# Designing a minibinder against glutathione S-transferase

The target is a glutathione S-transferase from Actinomycetes, possibly a single domain of it: MTFTADVLVHLCGAEQWAQARRDGAISPADGAEFIHLSSPGQVHLPANRLFRGRRDLVLLHIDPARLDAPVRWEPGVATDPESMLFPHLYGTLPVAAVTRVTAYPPDPDGGFAPIGPAQGPSPEST

The starting design is a minibinder of 70 residues: SREERIARKKVDEFEAEWELIRKEKPLDRGWAHELKDSVKYRAEEVEGKYPELYERLLKLVAEIAEALRQ

The two are predicted to dock like this:
């Protein structure tokens, strides 16, 4: 297994991460019930959909065992196929759950490439 | 120009994404906030270069912000 369901990621701006470190956590956006997370193999999808061209993004690598709130696997938008599920965290994301932070810059055309697996054999192309 | 055509396509894509999000019930407020921030980021990049595209992006920010006030 090149990566496991035991690793989740959260895509946010570097300034949002800096604020989260000061607060101790990231809370759902004003009025939202949950925080959008992704598996590592999925994260380029919301990046390209919602963050195209942003040059200030980081990936927060998350140990789900350190989360106190439930994670539900649900469609990213209501019209997504039921087979395309994303993890939604129904509560706060504690900074202590973040085990690694990496930059996630776009390609020169503003698109985001898939990230490779954290370990194990990789596909020959990325 | 080729540069303007590429920029216009990106604006088209943001407008299309908002159409999907705004129709959800309930509104996915997390993604609406993220999209609004990304549209603002792009508006800053085209400001002074492509006035029509800049105006469309500012209008889109306003539409998203209005939806979030509910």
């Amino acid at each position: 297994m090149t990566f496991t369901a035991d690793v989740l990621v959260h895509l946010c701006g570097a300034e949002q991460w800096a604020q989260a470190r000061r607060d101790g956590a990231i809370s759902p956006a004003d009025g939202a019930e949950f925080i959008h997370l992704s598996s590592p193999g999925q994260v380029h999808l919301p990046a390209n959909r919602l963050f195209r061209g942003r040059r200030d993004l980081v990936l927060l690598h998350i140990d789900p065992a350190r989360l106190d709130a439930p994670v539900r696997w649900e469609p990213g938008v209501a019209t997504d196929p039921e087979s395309m599920l994303f993890p939604h965290l129904y509560g706060t994301l504690p900074v202590a759950a973040v085990t690694r932070v990496t930059a996630y810059p776009p390609d020169p055309d503003g698109g985001f490439a898939p990230i490779g697996p954290a370990q194990g054999p990789s596909p020959e192309s990325t | 120009s080729r540069e303007e055509r590429i920029a216009r396509k990106k604006v088209d894509e943001f407008e299309a994404e908002w159409e999907l999000i705004r129709k959800e019930k309930p509104l996915d407020r997390g993604w609406a906030h993220e999209l609004k921030d990304s549209v603002k980021y792009r508006a800053e990049e085209v400001e002074g270069k492509y006035p029509e595209l800049y105006e469309r992006l500012l209008k889109l920010v306003a539409e998203i912000a209005e939806a979030l006030r509910q």

The site is mostly loops, beside a helix carrying target R49 and L50. Target L50, F51 and V77 offer nonpolar surface, while R49, R52, R54 and R55 supply positive charge. The binder's first helix faces target R49 and R52, the following loop reaches H36, and its second helix runs from target D30 across to R55.

Every structure and binding effect here comes from computation, and none from measurement. Each variant is built on and compared with the baseline, the best design so far.

## 1. F14D and D37E

Suppose I claim that F14D with D37E impairs recognition of the target. True? Not true; predicted recognition improves greatly.

In the binder's first helix, F14 only grazes target L50 and R52, whereas D14 forms a salt bridge with R52. Binder R42 gains a hydrogen bond to that arginine's backbone, despite their like charges, and binder H33 loses its bond to target D30. Position 37 skims target R54 either way. Charge pairing plausibly helps, though neither substitution is tested alone. Both enter the baseline.

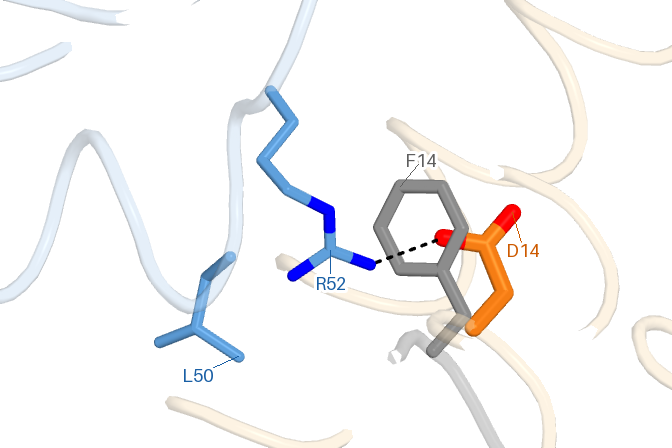
F14D near target L50 and R52, with the old side chain gray, the new one orange and target residues blue. Here and below, any dashes link polar atoms that lie close in one sampled model; the discussion ignores those that don't recur across predictions.

## 2. D28E and E44K

May I ask whether D28E with E44K loosens the binder's hold? Yes, the predicted hold is reduced.

In the binder's loop, the longer E28 keeps the hydrogen bond to target H36 but gives up packing against it. Position 44 makes no lasting contact, although lysine adds positive charge to a binder facing arginines. Either could matter, and the baseline stands.

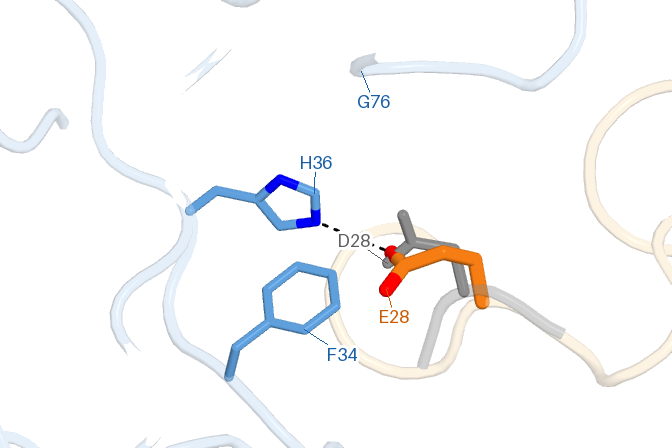
D28E beside target F34, H36 and G76.

## 3. D14F and I21L

Would you call D14F with I21L a gain, a loss or neutral for binding? A predicted loss.

Restoring F14 removes the salt bridge to target R52, and binder R42 loses its backbone bond there. Position 21 stays at the fringe of target L50. The lost polar contacts seem the likelier cause, and neither substitution is kept.

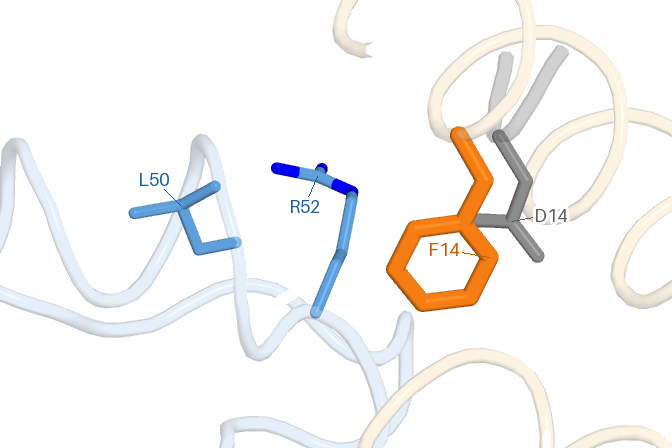
D14F beside target L50 and R52.

## 4. I21L, R42Q and V61I

Is it true that I21L, R42Q and V61I together impair recognition? True, according to the prediction.

On the second helix, Q42 merely brushes target R52, where arginine bonds to the backbone, and binder D14 loses its salt bridge too. Position 21 remains marginal, and 61, on the third helix, has no stable contact. Binder D14 and R42 may support each other in this baseline, which we keep.

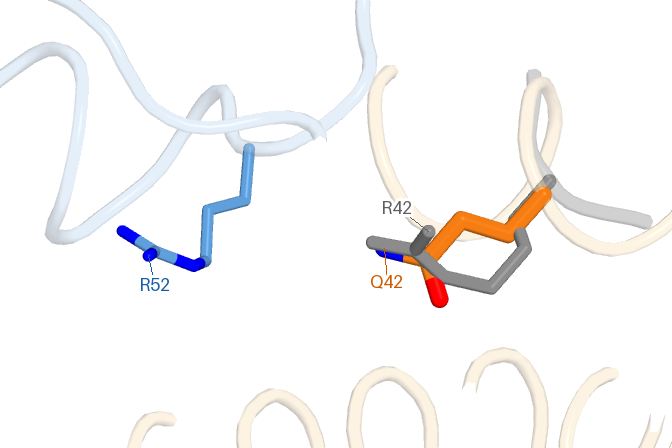
R42Q beside target R52.

## 5. K10I, D14F and D28E

Do K10I, D14F and D28E weaken the hold? No, the modelled hold becomes firmer.

Binder K10 hardly reaches target R52 in the baseline. Now I10 and F14 both pack against it, replacing the D14 salt bridge, while E28 retains the bond to target H36. Binder I6 gains packing on target D109, and binder W31 shifts its packing toward target G76 and V77.

D14F and D28E have each appeared in a losing variant, so context seems to matter. Perhaps isoleucine removes a repelling charge and helps phenylalanine cover the arginine's hydrocarbon stem. All three substitutions are carried forward.

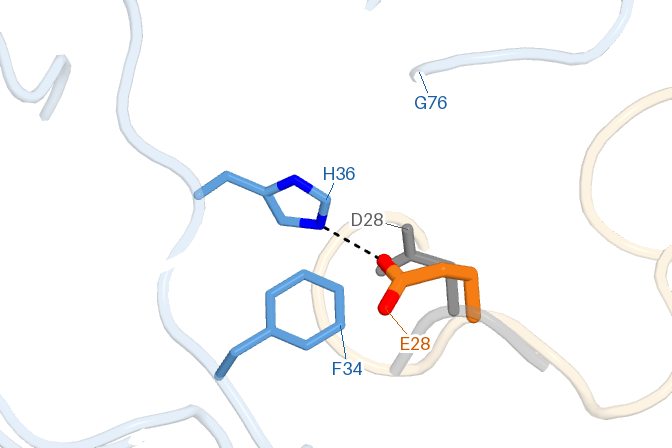
D28E with target F34, H36 and G76.

## 6. E34K and Y41F

Gain, loss or neutral: where does E34K with Y41F belong? It is a computed loss.

On the second helix, K34 still rests on target F51 and adds a hydrogen bond to Q16. Binder F41 keeps its packing but lacks the hydroxyl to bond with the backbone of target R55. Binder R29 and W31 also lose hydrogen bonds. These costs may outweigh the additions, and the baseline stays.

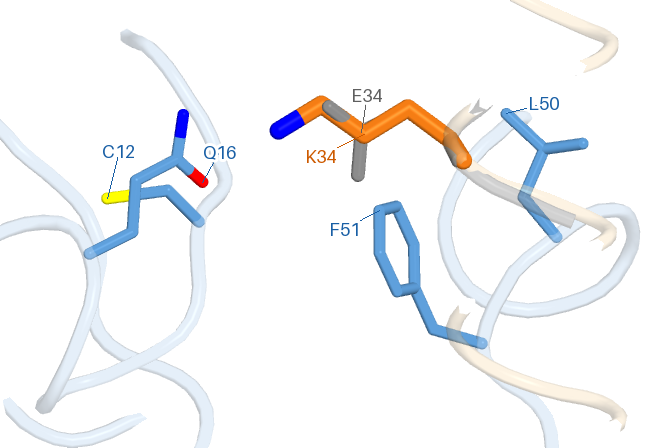
E34K among target C12, Q16, L50 and F51.

## 7. F14R, E28D and R29L

F14R, E28D and R29L would impair recognition. True? True, and the predicted damage is large.

Binder L29 lies against target G31 and A32 but cannot make arginine's bond to the D30 backbone. Binder R14 gains a backbone bond at target R52, yet brings like charges together, while D28 keeps the bond to target H36. Repulsion and the lost bond are plausible causes. Nothing is kept.

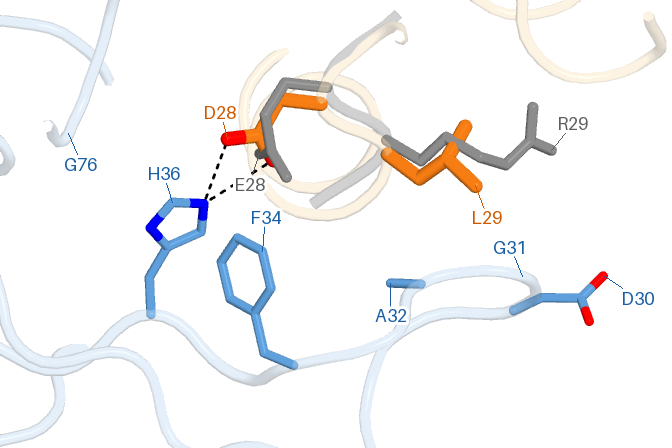
R29L and E28D near target D30, G31, A32 and H36.

## 8. F14Y and W31Q

Would you expect F14Y with W31Q to reduce the hold? The predicted hold is about the same.

Early in the second helix, Q31 gives up tryptophan's bond to target H36 and its packing on G76 and V77. It still touches target H36 and L50, and bonds to R49 and the G76 backbone. Binder Y14 adds a backbone bond at target R52. The exchanges may balance, and the baseline is unchanged.

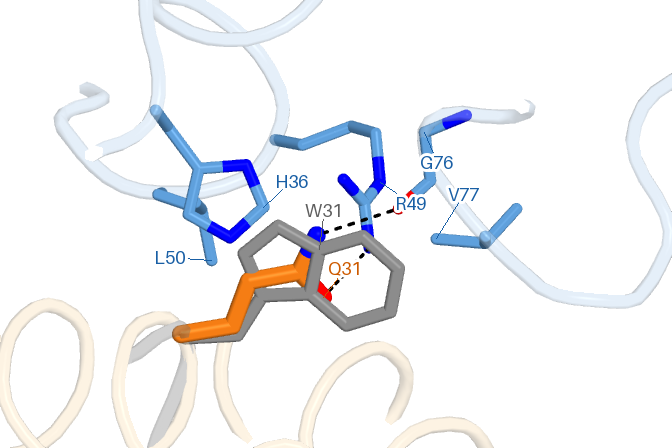
W31Q among target H36, R49, L50, G76 and V77.

## 9. R29Q, E34Y and Y41H

How would you classify R29Q, E34Y and Y41H for binding? As a predicted loss.

Binder Y34 spreads from target F51 onto H36 and L50. However, binder Q29 and H41 lose the backbone bonds to target D30 and R55, respectively, and binder R42 loses the bond it now makes to target G53. Extra packing apparently fails to compensate, so we keep the baseline.

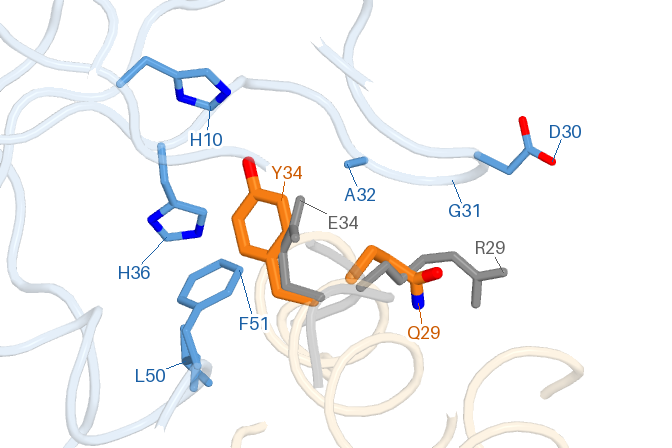
E34Y and R29Q near target D30, G31, H36, L50 and F51.

## 10. R2V, E13Q and R42T

Someone says R2V, E13Q and R42T impair recognition. Is that so? No, computed recognition stays roughly steady.

In the first helix, Q13 loses the salt bridge to target R52. Binder T42 loses the backbone bond to target G53, and position 2 has no settled contact either way. The contacts do not explain why this costs so little. The baseline remains.

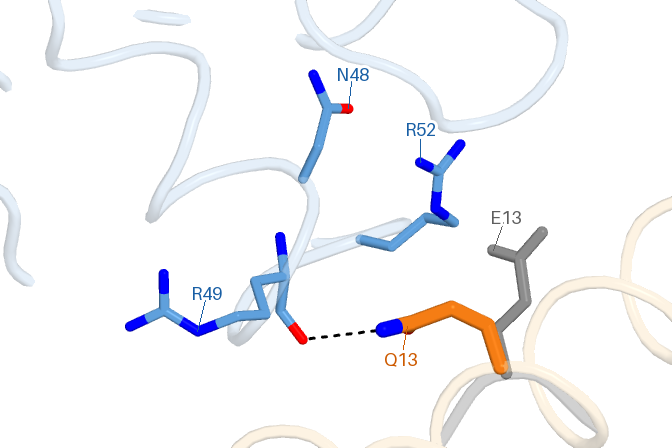
E13Q beside target N48, R49 and R52.

## 11. E28I and E34F

Might E28I with E34F lessen the binder's grip? Yes, the predicted grip is far weaker.

Binder I28 packs against target V77, but its side chain cannot hydrogen bond to H36. Phenylalanine at binder position 34 keeps contact with target F51 and adds L50. Losing the loop's bond, along with negative charge near a positive site, may explain the drop. Both are discarded.

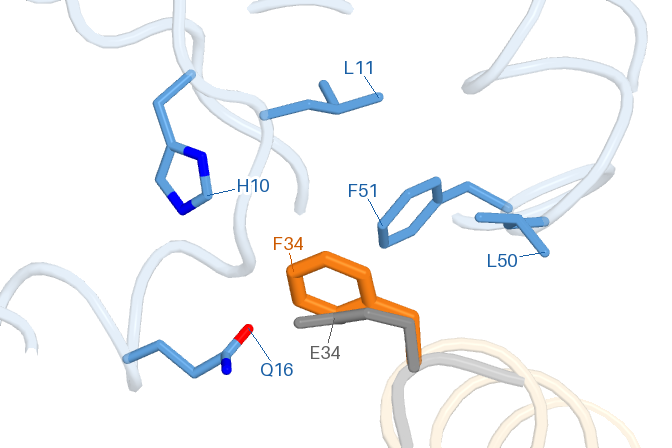
E34F among target H10, L11, Q16, L50 and F51.

## 12. R29T and W31E

Is R29T with W31E a gain, a loss or neutral? About neutral, as modelled.

Binder T29 trades the backbone bond at target D30 for bonds at G31 and A32. Binder E31 loses the bond to target H36 and some packing, but stays against H36 and L50 and forms a salt bridge with R49. Each seems to find substitute partners, though neither is adopted.

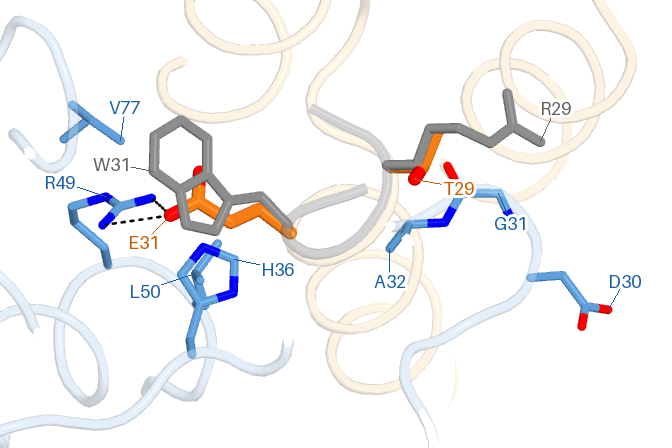
W31E and R29T near target D30, G31, A32, H36 and R49.

## 13. F14V, E28Q and S38E

True or false: F14V, E28Q and S38E impair recognition? True, predicted recognition falls sharply.

No reliable bound arrangement emerges, so we cannot read new contacts. In the baseline, which stays, binder F14 lies on target R52, E28 bonds to target H36, and S38 bonds to target R54 and the L50 backbone. Glutamate might crowd that serine's space, but this is conjecture.

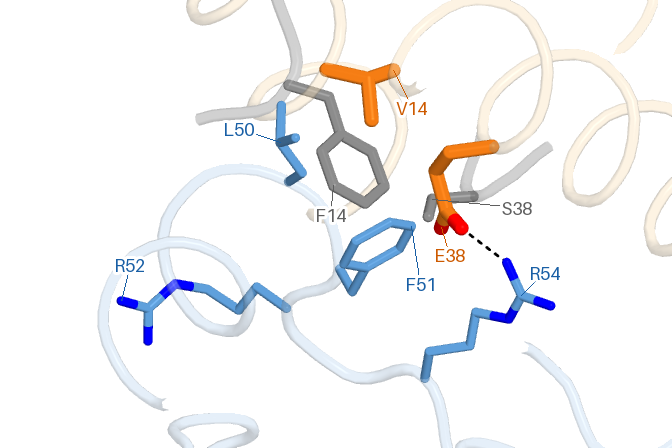
S38E and F14V with target L50, F51, R52 and R54.

## 14. S38A and Y41H

May I ask whether S38A with Y41H reduces the hold? Yes, the computed hold is greatly reduced.

Binder A38 touches target L50 but loses serine's hydrogen bonds, while H41 keeps target R54 and lets go of R55 and D56. The binder shifts, and its E13 and F14 stop packing against target R52. The lost hydroxyls may together hold the second helix in place. Neither substitution survives.

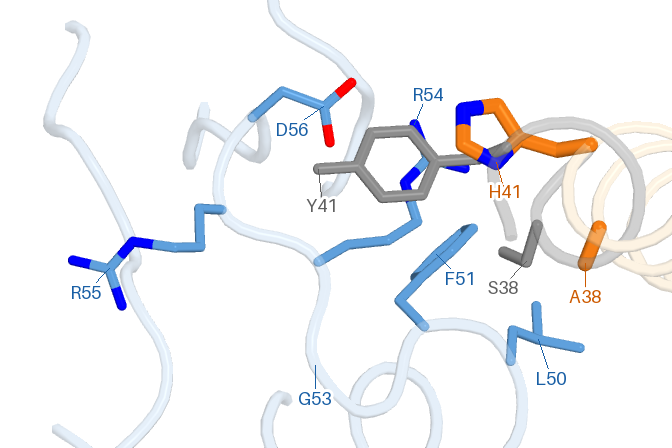
Y41H and S38A near target L50, R54, R55 and D56.

## 15. E28D, E34Q and Y41H

Where do E28D, E34Q and Y41H fall: gain, loss or neutral? Loss, in the prediction.

Binder D28 preserves the bond to target H36, and Q34 the packing on target F51. Binder H41 again loses target R55 and D56, and R42 loses its bond to target G53. Suspicion falls on position 41, though it is not isolated. The baseline holds.

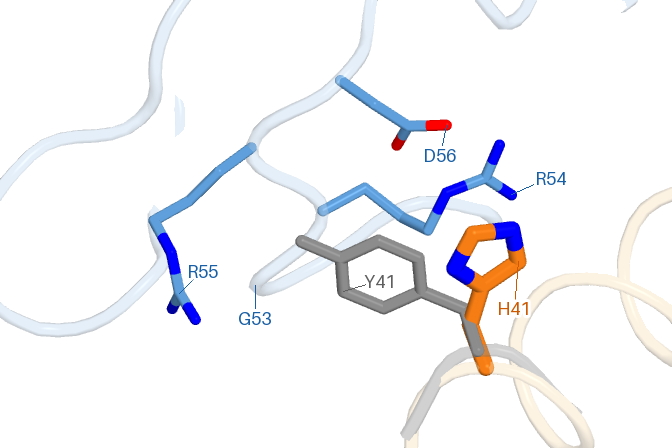
Y41H beside target G53, R54, R55 and D56.

## 16. E37Q and Y41F

Suppose I say E37Q with Y41F impairs recognition. Is that true? It is; modelled recognition declines.

Binder F41 packs on target R54 and D56 as tyrosine does, but the R55 backbone bond disappears, as does binder R42's bond to target G53. This points toward the hydroxyl, although Q37, still just skimming target R54, also removes a nearby negative charge. We keep neither.

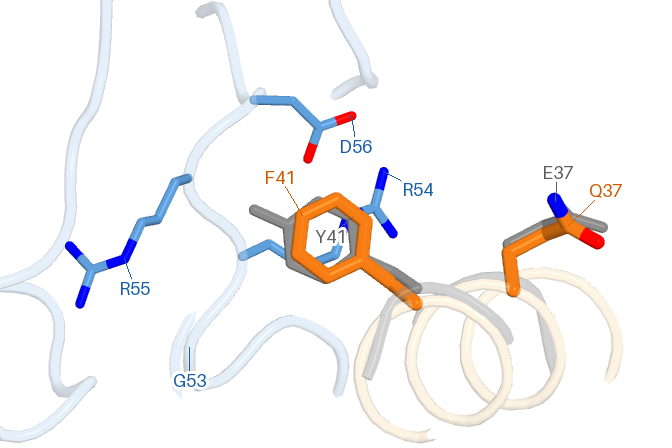
Y41F and E37Q beside target G53, R54, R55 and D56.

## 17. E17L, R29K and L35P

Do E17L, R29K and L35P loosen the hold? Yes, the expected hold is much weaker.

Binder L17 still touches target R49 but loses the salt bridge, and K29 loses the backbone bond to target D30. Binder P35 packs against target L50, yet proline may distort the second helix, which would fit binder E28 and W31 losing their bonds to target H36. The baseline stays.

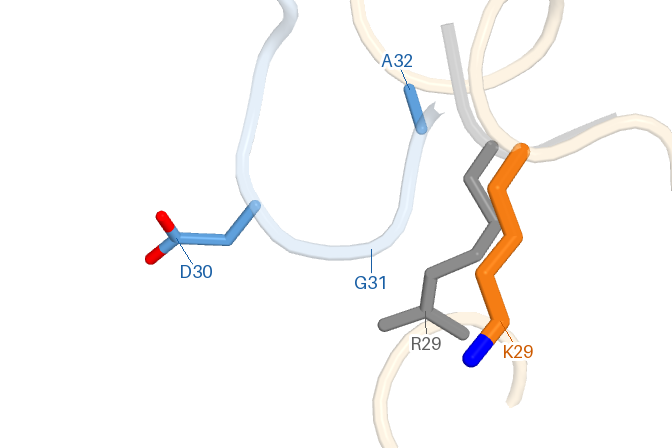
R29K beside target D30, G31 and A32.

## What this target wants

The best design overall is variant 5: SREERIARKIVDEFEAEWELIRKEKPLERGWAHELKESVKYRAEEVEGKYPELYERLLKLVAEIAEALRQ

It differs from the start by K10I, D28E and D37E, with position 14 back at phenylalanine. Its predicted binding is far better than the starting design's, and its interface is modelled with confidence.

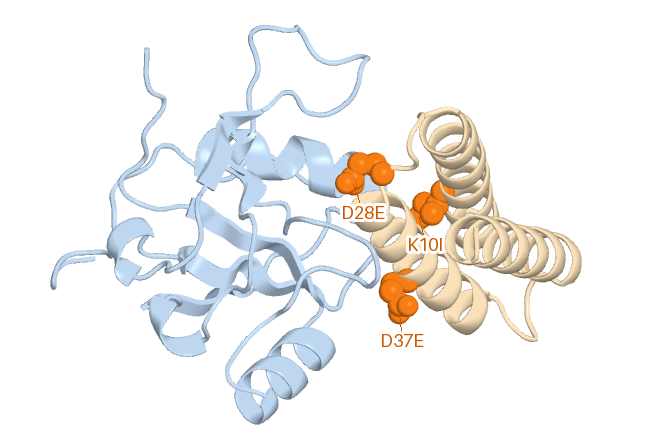
The whole final complex, with the target pale blue, the binder pale orange and the side chains changed by K10I, D28E and D37E as orange spheres.

Because substitutions always come in groups, the lessons for single positions are inferences. Along the binder's second helix, the predictions favor hydroxyls that reach the target's backbone: a small serine at 38 for target L50, and tyrosine at 41 for target R55. Every variant replacing either fares worse. The same holds for binder E34, against target F51, though always alongside a lost hydrogen bond elsewhere.

On the first helix, the predictions favor nonpolar I10 and F14 around target R52, with D14 a useful alternative in the K10 background, and an acidic E17 paired with target R49. In the loop, they favor an acidic residue at 28 that bonds to target H36, followed at 29 by a side chain that bonds to the backbone of target D30 to A32.

There is latitude at binder position 31, where glutamine or glutamate can engage target R49, and at 13 and 42 in the final background. The predictions argue against adding positive charge near the target's arginines, putting proline in the second helix, and trading hydrogen bonds at binder positions 28, 29, 38 or 41 for packing alone.